# Antibody variants against a Legionella response regulator

The target is a response regulator transcription factor from Legionella, possibly a single domain of it. The site is a largely helical surface with adjoining loops, and the binder is an antibody Fv made of VH and VL chains.

Target sequence: MKKIKLYIVDDNEAICDALFLLLNSVYKDQLELKIFNHPAHFLQQYSPEWDGCLIVDMNIPSMSGLELVQEIKSNPCKLKIFMMSGSAKESIINTQLNYGIDEFIEKPFKTDLFLEKITNLI

Starting design: VH: EVQLVQSGAEVKKPGSSVKVSCKASGGSLSDADLSWVRQAPGQGLEWMGVIAVILDITNYAQKFQGRVTITADESTSTAYMELSSLRSEDTAVYYCARKGFGSLSVSALAYWGQGTLVTVSS VL: NFMLTQPHSVSESPGKTVTISCTRSSGSSDPLVVQWYQQRPGSAPTTVIYDNSNRASGVPDRFSGSIDSSSNSASLTISGLKTEDEADYYCQSHDASTQSFVFGGGTKLTVL

The predicted pose of the binder on its target:
């Protein structure tokens, strides 16, 4: 039975491909993984019944990761939120109030740390 | 346009190692996954492994696990494949090939290096 | 953990149509997704078809790809054969269980 549900929203295809390889190598047949290169595509499919972990990039040109999280959090949401950000954005997040973000990592990151943080959320 | 230029032919003895380089131009190594594929004389194509340079993640074909190491140096835009404990059966042309764009469930090797002949003889 | 089987060789006359098959062995429930590569002697492979049926840039429209899910197979079809089409052709798929690329054994196309 599949137990681990992960969702990735990042417009950077290289990051998505790398995370696909990493997560499948670790969780294998336990993994249910969905990847969206655009927040609109995620929102088109998203349902409030979805549980698991949303891994979302902060810096997406059309709609930031924060805006996406605000949209889905406007109603009760079962997803844990793991935000990825470019280096300079951490101080901005700290000054703008916590938007229901459960975990955060700054790019570039070590894969060991990324996996540790994912394991703590699931 | 992406171009991949590989190091020159090598002659090696059984039991030794070889390290083949693949220099990319026309784009960043981090933009897409890079695979290594070999072809023994008169034989078909055999995938050896992939590196997702953006996060330094590798995955190797089971046949080569423990003997192959794929690395990259972004500062020189060069990927490397090292194969250890060489045998006569490892005589082949070794190609680097870069993944094209598409969905994560589909991966075409759109750009190929010119190939590097490695001859293993006693 | 699956294999892709291709005929060793096929041949046909200029102007005619040839089809090269690629059959995936049992043991995978994933949707079949196949790429096709052309390799001329002494050269690196080049992509001709990706995602079952999409032609790579610069590939003539006489090259087409298809799948048949019921027989777990893919086909590369070349119509209006030209002598320049004489090459080796490889199919390739992705094995999600091992995260590996799997190539077929290759098919030598001879244009007589």
């Amino acid at each position: 039975m599949k137990k681990i549900k992960l969702y990735i929203v990042d417009d950077n295809e290289a990051i998505c491909d790398a995370l696909f390889l990493l997560l499948n190598s670790v969780y294998k047949d336990q993994l249910e993984l969905k990847i969206f290169n655009h927040p609109a595509h995620f929102l088109q499919q998203y349902s409030p019944e979805w549980d698991g972990c949303l891994i979302v990039d902060m810096n997406i040109p059309s709609m930031s990761g924060l805006e996406l999280v605000q949209e889905i959090k406007s109603n009760p949401c079962k997803l844990k939120i793991f935000m990825m950000s470019g280096s300079a954005k951490e101080s901005i997040i700290n000054t703008q109030l916590n938007y229901g973000i459960d975990e955060f990592i700054e790019k570039p990151f070590k894969t060991d740390l990324f996996l540790e943080k994912i394991t703590n959320l699931i | 346009e992406v171009q991949l230029v590989q190091s020159g032919a090598e002659v090696k003895k059984p039991g030794s190692s070889v390290k083949v380089s693949c220099k990319a131009s026309g784009g960043s190594l981090s933009d897409a996954d890079l695979s290594w594929v070999r072809q023994a004389p008169g034989q078909g194509l055999e995938w050896m492994g992939v590196i997702a340079v953006i996060l330094d993640i590798t995955n190797y074909a089971q046949k080569f696990q423990g003997r192959v190491t794929i690395t990259a140096d972004e500062s020189t835009s060069t990927a490397y494949m090292e194969l250890s404990s060489l045998r006569s059966e490892d005589t082949a042309v070794y190609y680097c090939a870069r993944k094209g764009f598409g969905s994560l469930s589909v991966s075409a090797l759109a750009y190929w290096g010119q190939g590097t002949l490695v001859t293993v003889s006693s | 953990n699956f294999m892709l089987t291709q005929p060793h060789s096929v041949s046909e006359s200029p102007g005619k149509t040839v089809t090269i098959s690629c059959t995936r062995s049992s043991g995978s429930s994933d949707p079949l997704v196949v790429q096709w590569y052309q390799q001329r002697p002494g050269s690196a492979p080049t992509t001709v078809i990706y995602d079952n049926s999409n032609r790579a840039s610069g590939v003539p429209d006489r090259f087409s790809g298809s799948i048949d899910s019921s027989s777990n197979s893919a086909s590369l079809t070349i119509s209006g054969l030209k002598t320049e089409d004489e090459a080796d052709y490889y199919c390739q798929s992705h094995d999600a269980s091992t995260q590996s690329f799997v190539f077929g054994g290759g098919t030598k196309l001879t244009v007589l």

All structures and binding changes here come from computational prediction, not measurement. Numbering is sequential along each chain and follows no antibody scheme. Each mutant is made from, and compared with, the best design so far, called the reference.

## VH I57N

Q: What does I57N in CDR-H2 do?

A: It is predicted to impair binding. VH Ile57 rests against the target's Ala18, Leu22 and Thr111, while the mutant cannot be placed with confidence. A polar amide probably suits this mostly nonpolar patch poorly.

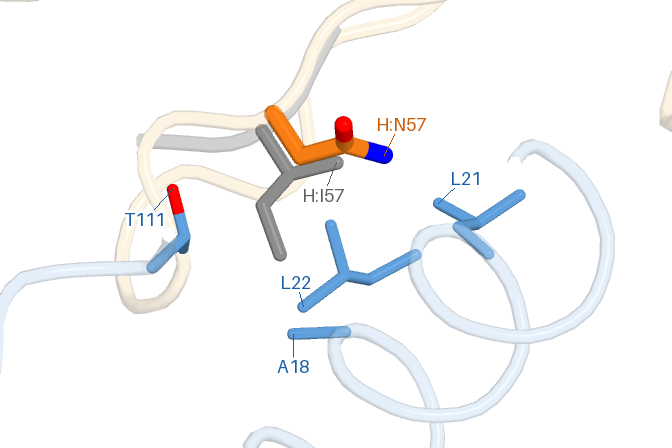
VH I57N laid onto the reference pose, with the old side chain gray, the new one orange, and target Ala18, Leu22 and Thr111 blue. Each close-up shows one of several predicted models, with close polar atoms joined by dashes; some don't hold up in repeat predictions, and the text doesn't count them.

## VH L55V

Q: How does L55V in CDR-H2 fare?

A: It comes out behind in the prediction. VH Leu55 touches target Ile15, Ala18, Leu19 and Phe109. The mutant has no reliable pose, but the shorter valine may fail to span this hydrophobic cluster.

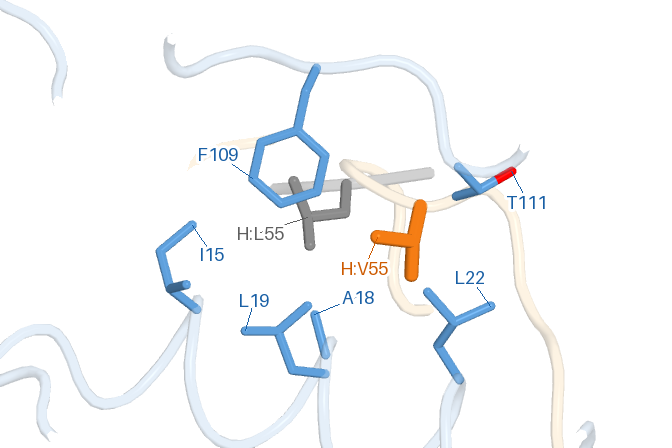
VH L55V with target Ile15, Ala18, Leu19 and Phe109.

## VL A96I

Q: What follows from A96I in CDR-L3?

A: It is predicted to improve binding greatly. VL Ala96 has no consistent partner, whereas isoleucine reaches target Phe20 and Asn24, and VL Gln99 gains contact with target Leu21. The larger side chain likely covers surface that alanine leaves open. This mutant becomes the reference.

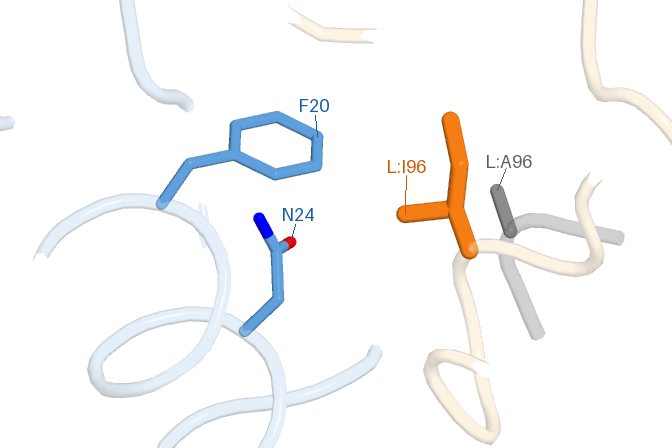
VL A96I with target Phe20 and Asn24.

## VH I54M

Q: How does I54M in CDR-H2 affect the complex?

A: It is predicted to destabilize the complex severely. VH Ile54 lies against target Ala14 and Ile15, and with methionine the pose is uncertain. Both residues are hydrophobic, so isoleucine's branched shape may be what matters.

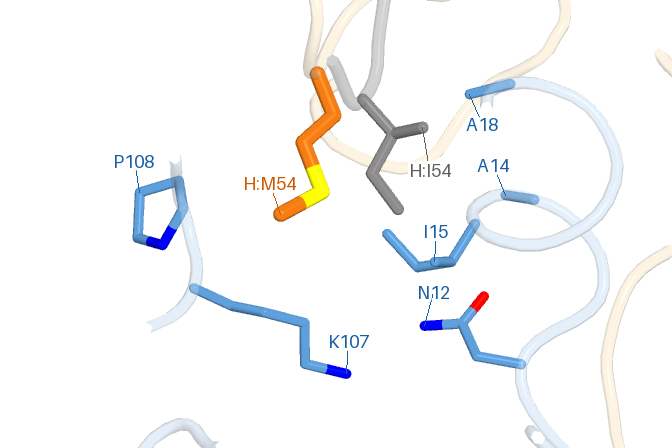
VH I54M with target Asn12, Ala14, Ile15 and Ala18.

## VH I54A

Q: What about I54A at the same position?

A: The mutant comes out far behind in the prediction and yields no dependable pose. A methyl group probably cannot replace isoleucine's packing against target Ala14 and Ile15. Together with methionine, this suggests a need for both bulk and shape.

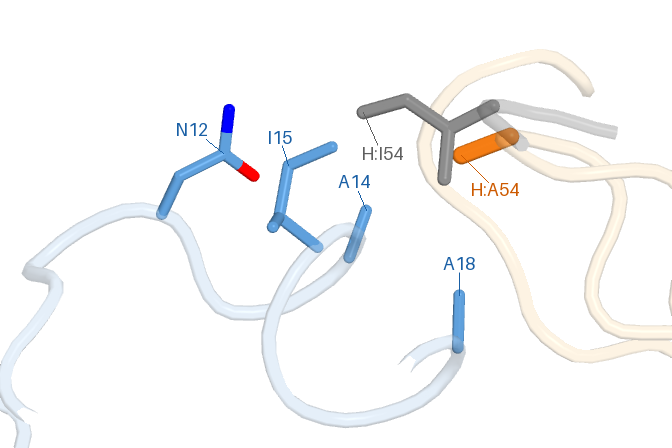
VH I54A with target Ala14 and Ile15.

## VL Q99V

Q: What is the effect of Q99V in CDR-L3?

A: This substitution is predicted to impair binding. Valine touches target Phe20, Leu21 and Asn24, as glutamine does, and VH Val50 and Lys99 add packing against target Leu21 and Asp17, respectively. The contacts do not explain the loss.

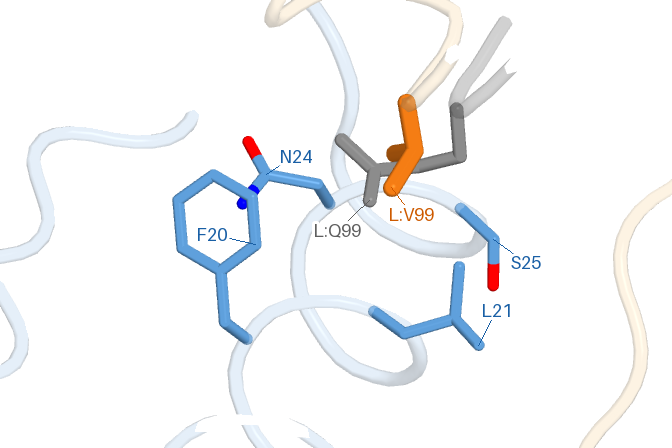
VL Q99V with target Phe20, Leu21 and Asn24.

## VH A52Y

Q: How does A52Y in CDR-H2 compare with the reference?

A: It comes out behind in the prediction. VH Ala52 touches only target Ala18. Tyrosine also reaches Ala14, Asp17 and Leu21, but the pose moves: VH Ile54, Leu55 and Leu104 lose target Ala14, Ile15 and Ile35, respectively. The ring seems to make room for itself at their expense.

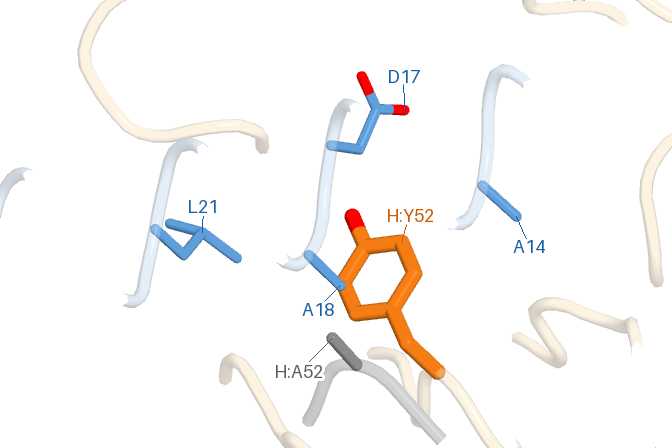
VH A52Y with target Ala14, Asp17, Ala18 and Leu21.

## VH L55R

Q: What happens with L55R in CDR-H2?

A: It is predicted to impair binding sharply, and no trustworthy pose emerges. In leucine's place among target Ile15, Ala18, Leu19 and Phe109, arginine would probably bury an unpaired charge.

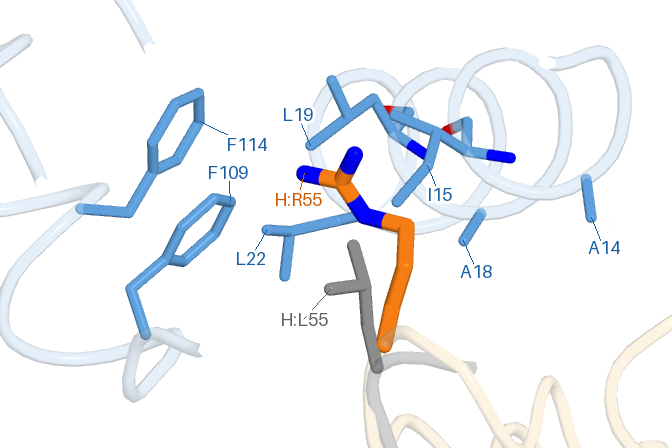
VH L55R laid onto the reference pose, with target Ile15, Ala18, Leu19 and Phe109.

## VH A52G

Q: What does A52G in CDR-H2 do?

A: It is predicted to destabilize the complex greatly, leaving the pose unresolved. Glycine lacks the methyl group that meets target Ala18, and it may also loosen the loop carrying VH Ile54 and Leu55.

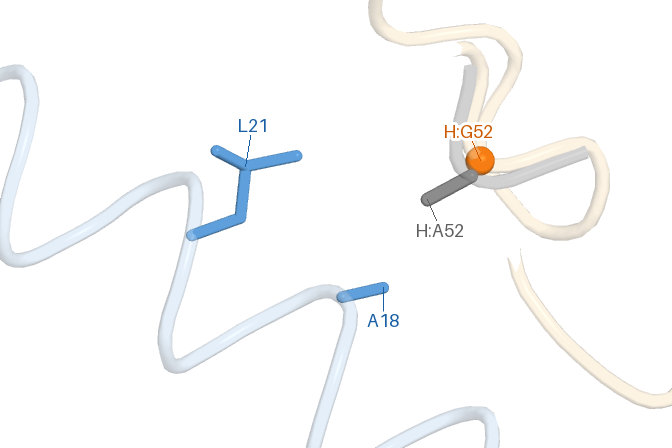
VH A52G laid onto the reference pose, with target Ala18 and Leu21.

## VH L104R

Q: How does L104R in CDR-H3 fare?

A: It is predicted to stabilize the complex. Arginine keeps leucine's contacts with target Cys16 and Ile35, adds packing against Asp17 and Phe20, and forms salt bridges with Glu13 and Asp17. VH Val50 also gains target Leu21. A long side chain with a positive tip plausibly suits a spot where nonpolar and acidic residues meet. The new reference carries VL A96I and VH L104R.

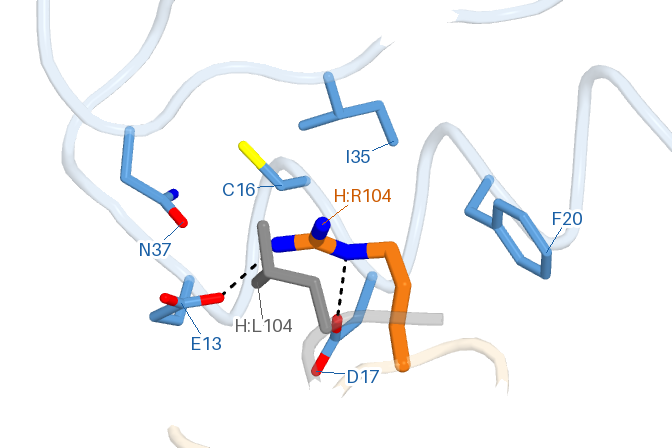
VH L104R with target Glu13, Cys16, Asp17, Phe20 and Ile35.

## VH A52F

Q: What follows from A52F in CDR-H2?

A: The mutant comes out far behind in the prediction and cannot be positioned reliably. The space beside target Ala18 probably fits alanine's methyl group but crowds a ring, in line with the tyrosine result.

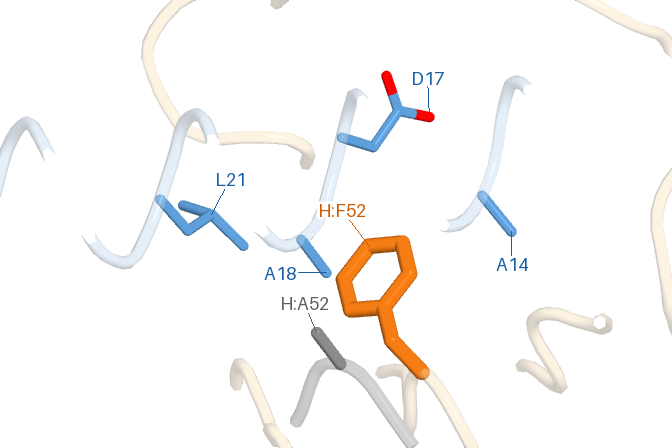
VH A52F with target Ala14, Asp17, Ala18 and Leu21.

## VL Q99N

Q: What is the effect of Q99N in CDR-L3?

A: It is predicted to impair binding. Asparagine keeps glutamine's contacts with target Leu21 and Asn24 and hydrogen-bonds to the Leu21 backbone, but loses Phe20. VH Asp33 also comes close to the like-charged target Asp17. Either change might outweigh the new bond.

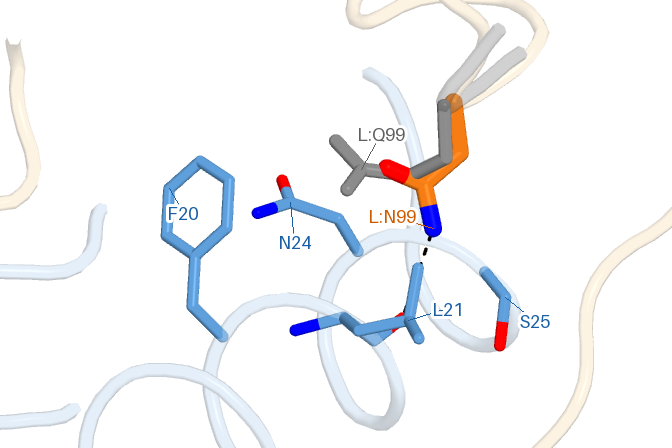
VL Q99N with target Phe20, Leu21 and Asn24.

## VH D33I

Q: How does D33I in CDR-H1 compare with the reference?

A: It comes out far ahead in the prediction. VH Asp33 only grazes target Asp17, whereas isoleucine packs against it. VH Lys99 gains a salt bridge to target Glu13 and packing with Asp17, and the VH Gly102 backbone hydrogen-bonds to Glu13. In exchange, VH Arg104 loses its bridge to target Glu13 and its contact with Cys16, and VH Ile57 loses target Leu21.

Removing a negative charge beside an acidic patch probably relieves repulsion and lets CDR-H3 settle differently. The substitution joins the reference.

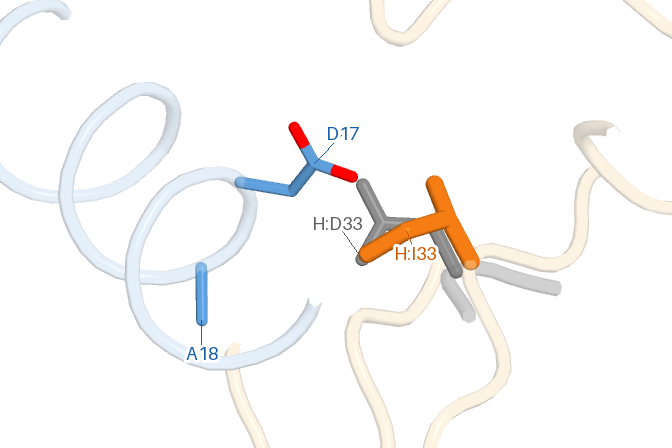
VH D33I with target Asp17 and Ala18.

## VL Q99N alongside VH Ile33

Q: What does Q99N do in this new reference?

A: It is predicted to leave binding about the same. VL Gln99 now touches target Asn24 and Ser25, and asparagine trades these for a hydrogen bond to the Leu21 backbone. Its earlier penalty may therefore have depended on VH Asp33. The reference keeps glutamine.

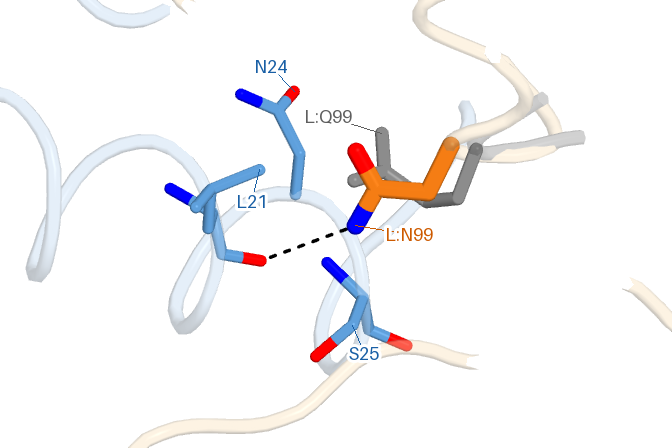
VL Q99N with target Leu21, Asn24 and Ser25.

## VH N59F

Q: What happens with N59F in CDR-H2?

A: It comes out roughly level in the prediction. Phenylalanine packs against target Leu21 and Ser25, which asparagine only brushes. VH Leu55 gains target Thr111 but loses Ile15, VH Val50 loses target Leu21, and VL Gln99 hydrogen-bonds to that leucine's backbone. Gains and losses appear to cancel, and the reference is unchanged.

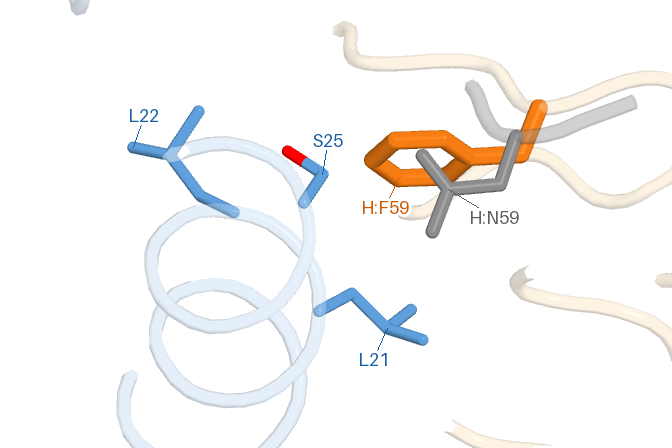
VH N59F with target Leu21, Leu22 and Ser25.

## VL A96I, VH L104R and VH D33I together

The best design carries these three substitutions and comes out far ahead of the start in the prediction, with a confidently modelled interface.

Final design: VH: EVQLVQSGAEVKKPGSSVKVSCKASGGSLSDAILSWVRQAPGQGLEWMGVIAVILDITNYAQKFQGRVTITADESTSTAYMELSSLRSEDTAVYYCARKGFGSRSVSALAYWGQGTLVTVSS VL: NFMLTQPHSVSESPGKTVTISCTRSSGSSDPLVVQWYQQRPGSAPTTVIYDNSNRASGVPDRFSGSIDSSSNSASLTISGLKTEDEADYYCQSHDISTQSFVFGGGTKLTVL

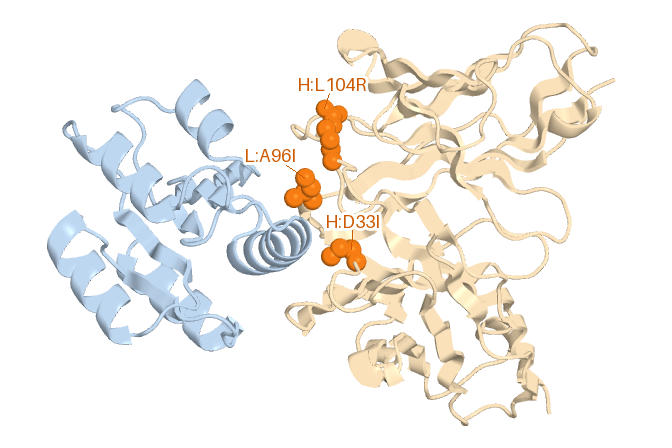
The whole final complex, with the target pale blue, the binder pale orange, and the side chains of VL A96I, VH L104R and VH D33I as orange spheres.

## What this target wants from a binder

The predictions favor a closely fitted hydrophobic CDR-H2 around target Ala18: alanine at VH 52, isoleucine at 54 and 57, and leucine at 55.

Near target Glu13 and Asp17, they favor a nonpolar residue at VH 33 and positive charge in CDR-H3. VH Lys99 makes the final salt bridges. Arginine is favored over leucine at VH 104, although it is not among the final design's main contacts.

Around target Phe20 and Asn24, they favor a sizeable hydrophobic residue such as isoleucine at VL 96. Glutamine suits VL 99, with asparagine matching it only once VH Ile33 is present.

The predictions argue against glycine or an aromatic ring at VH 52, the smaller, more flexible, polar or charged replacements tried at VH 54, 55 and 57, valine at VL 99, and an acid facing target Asp17.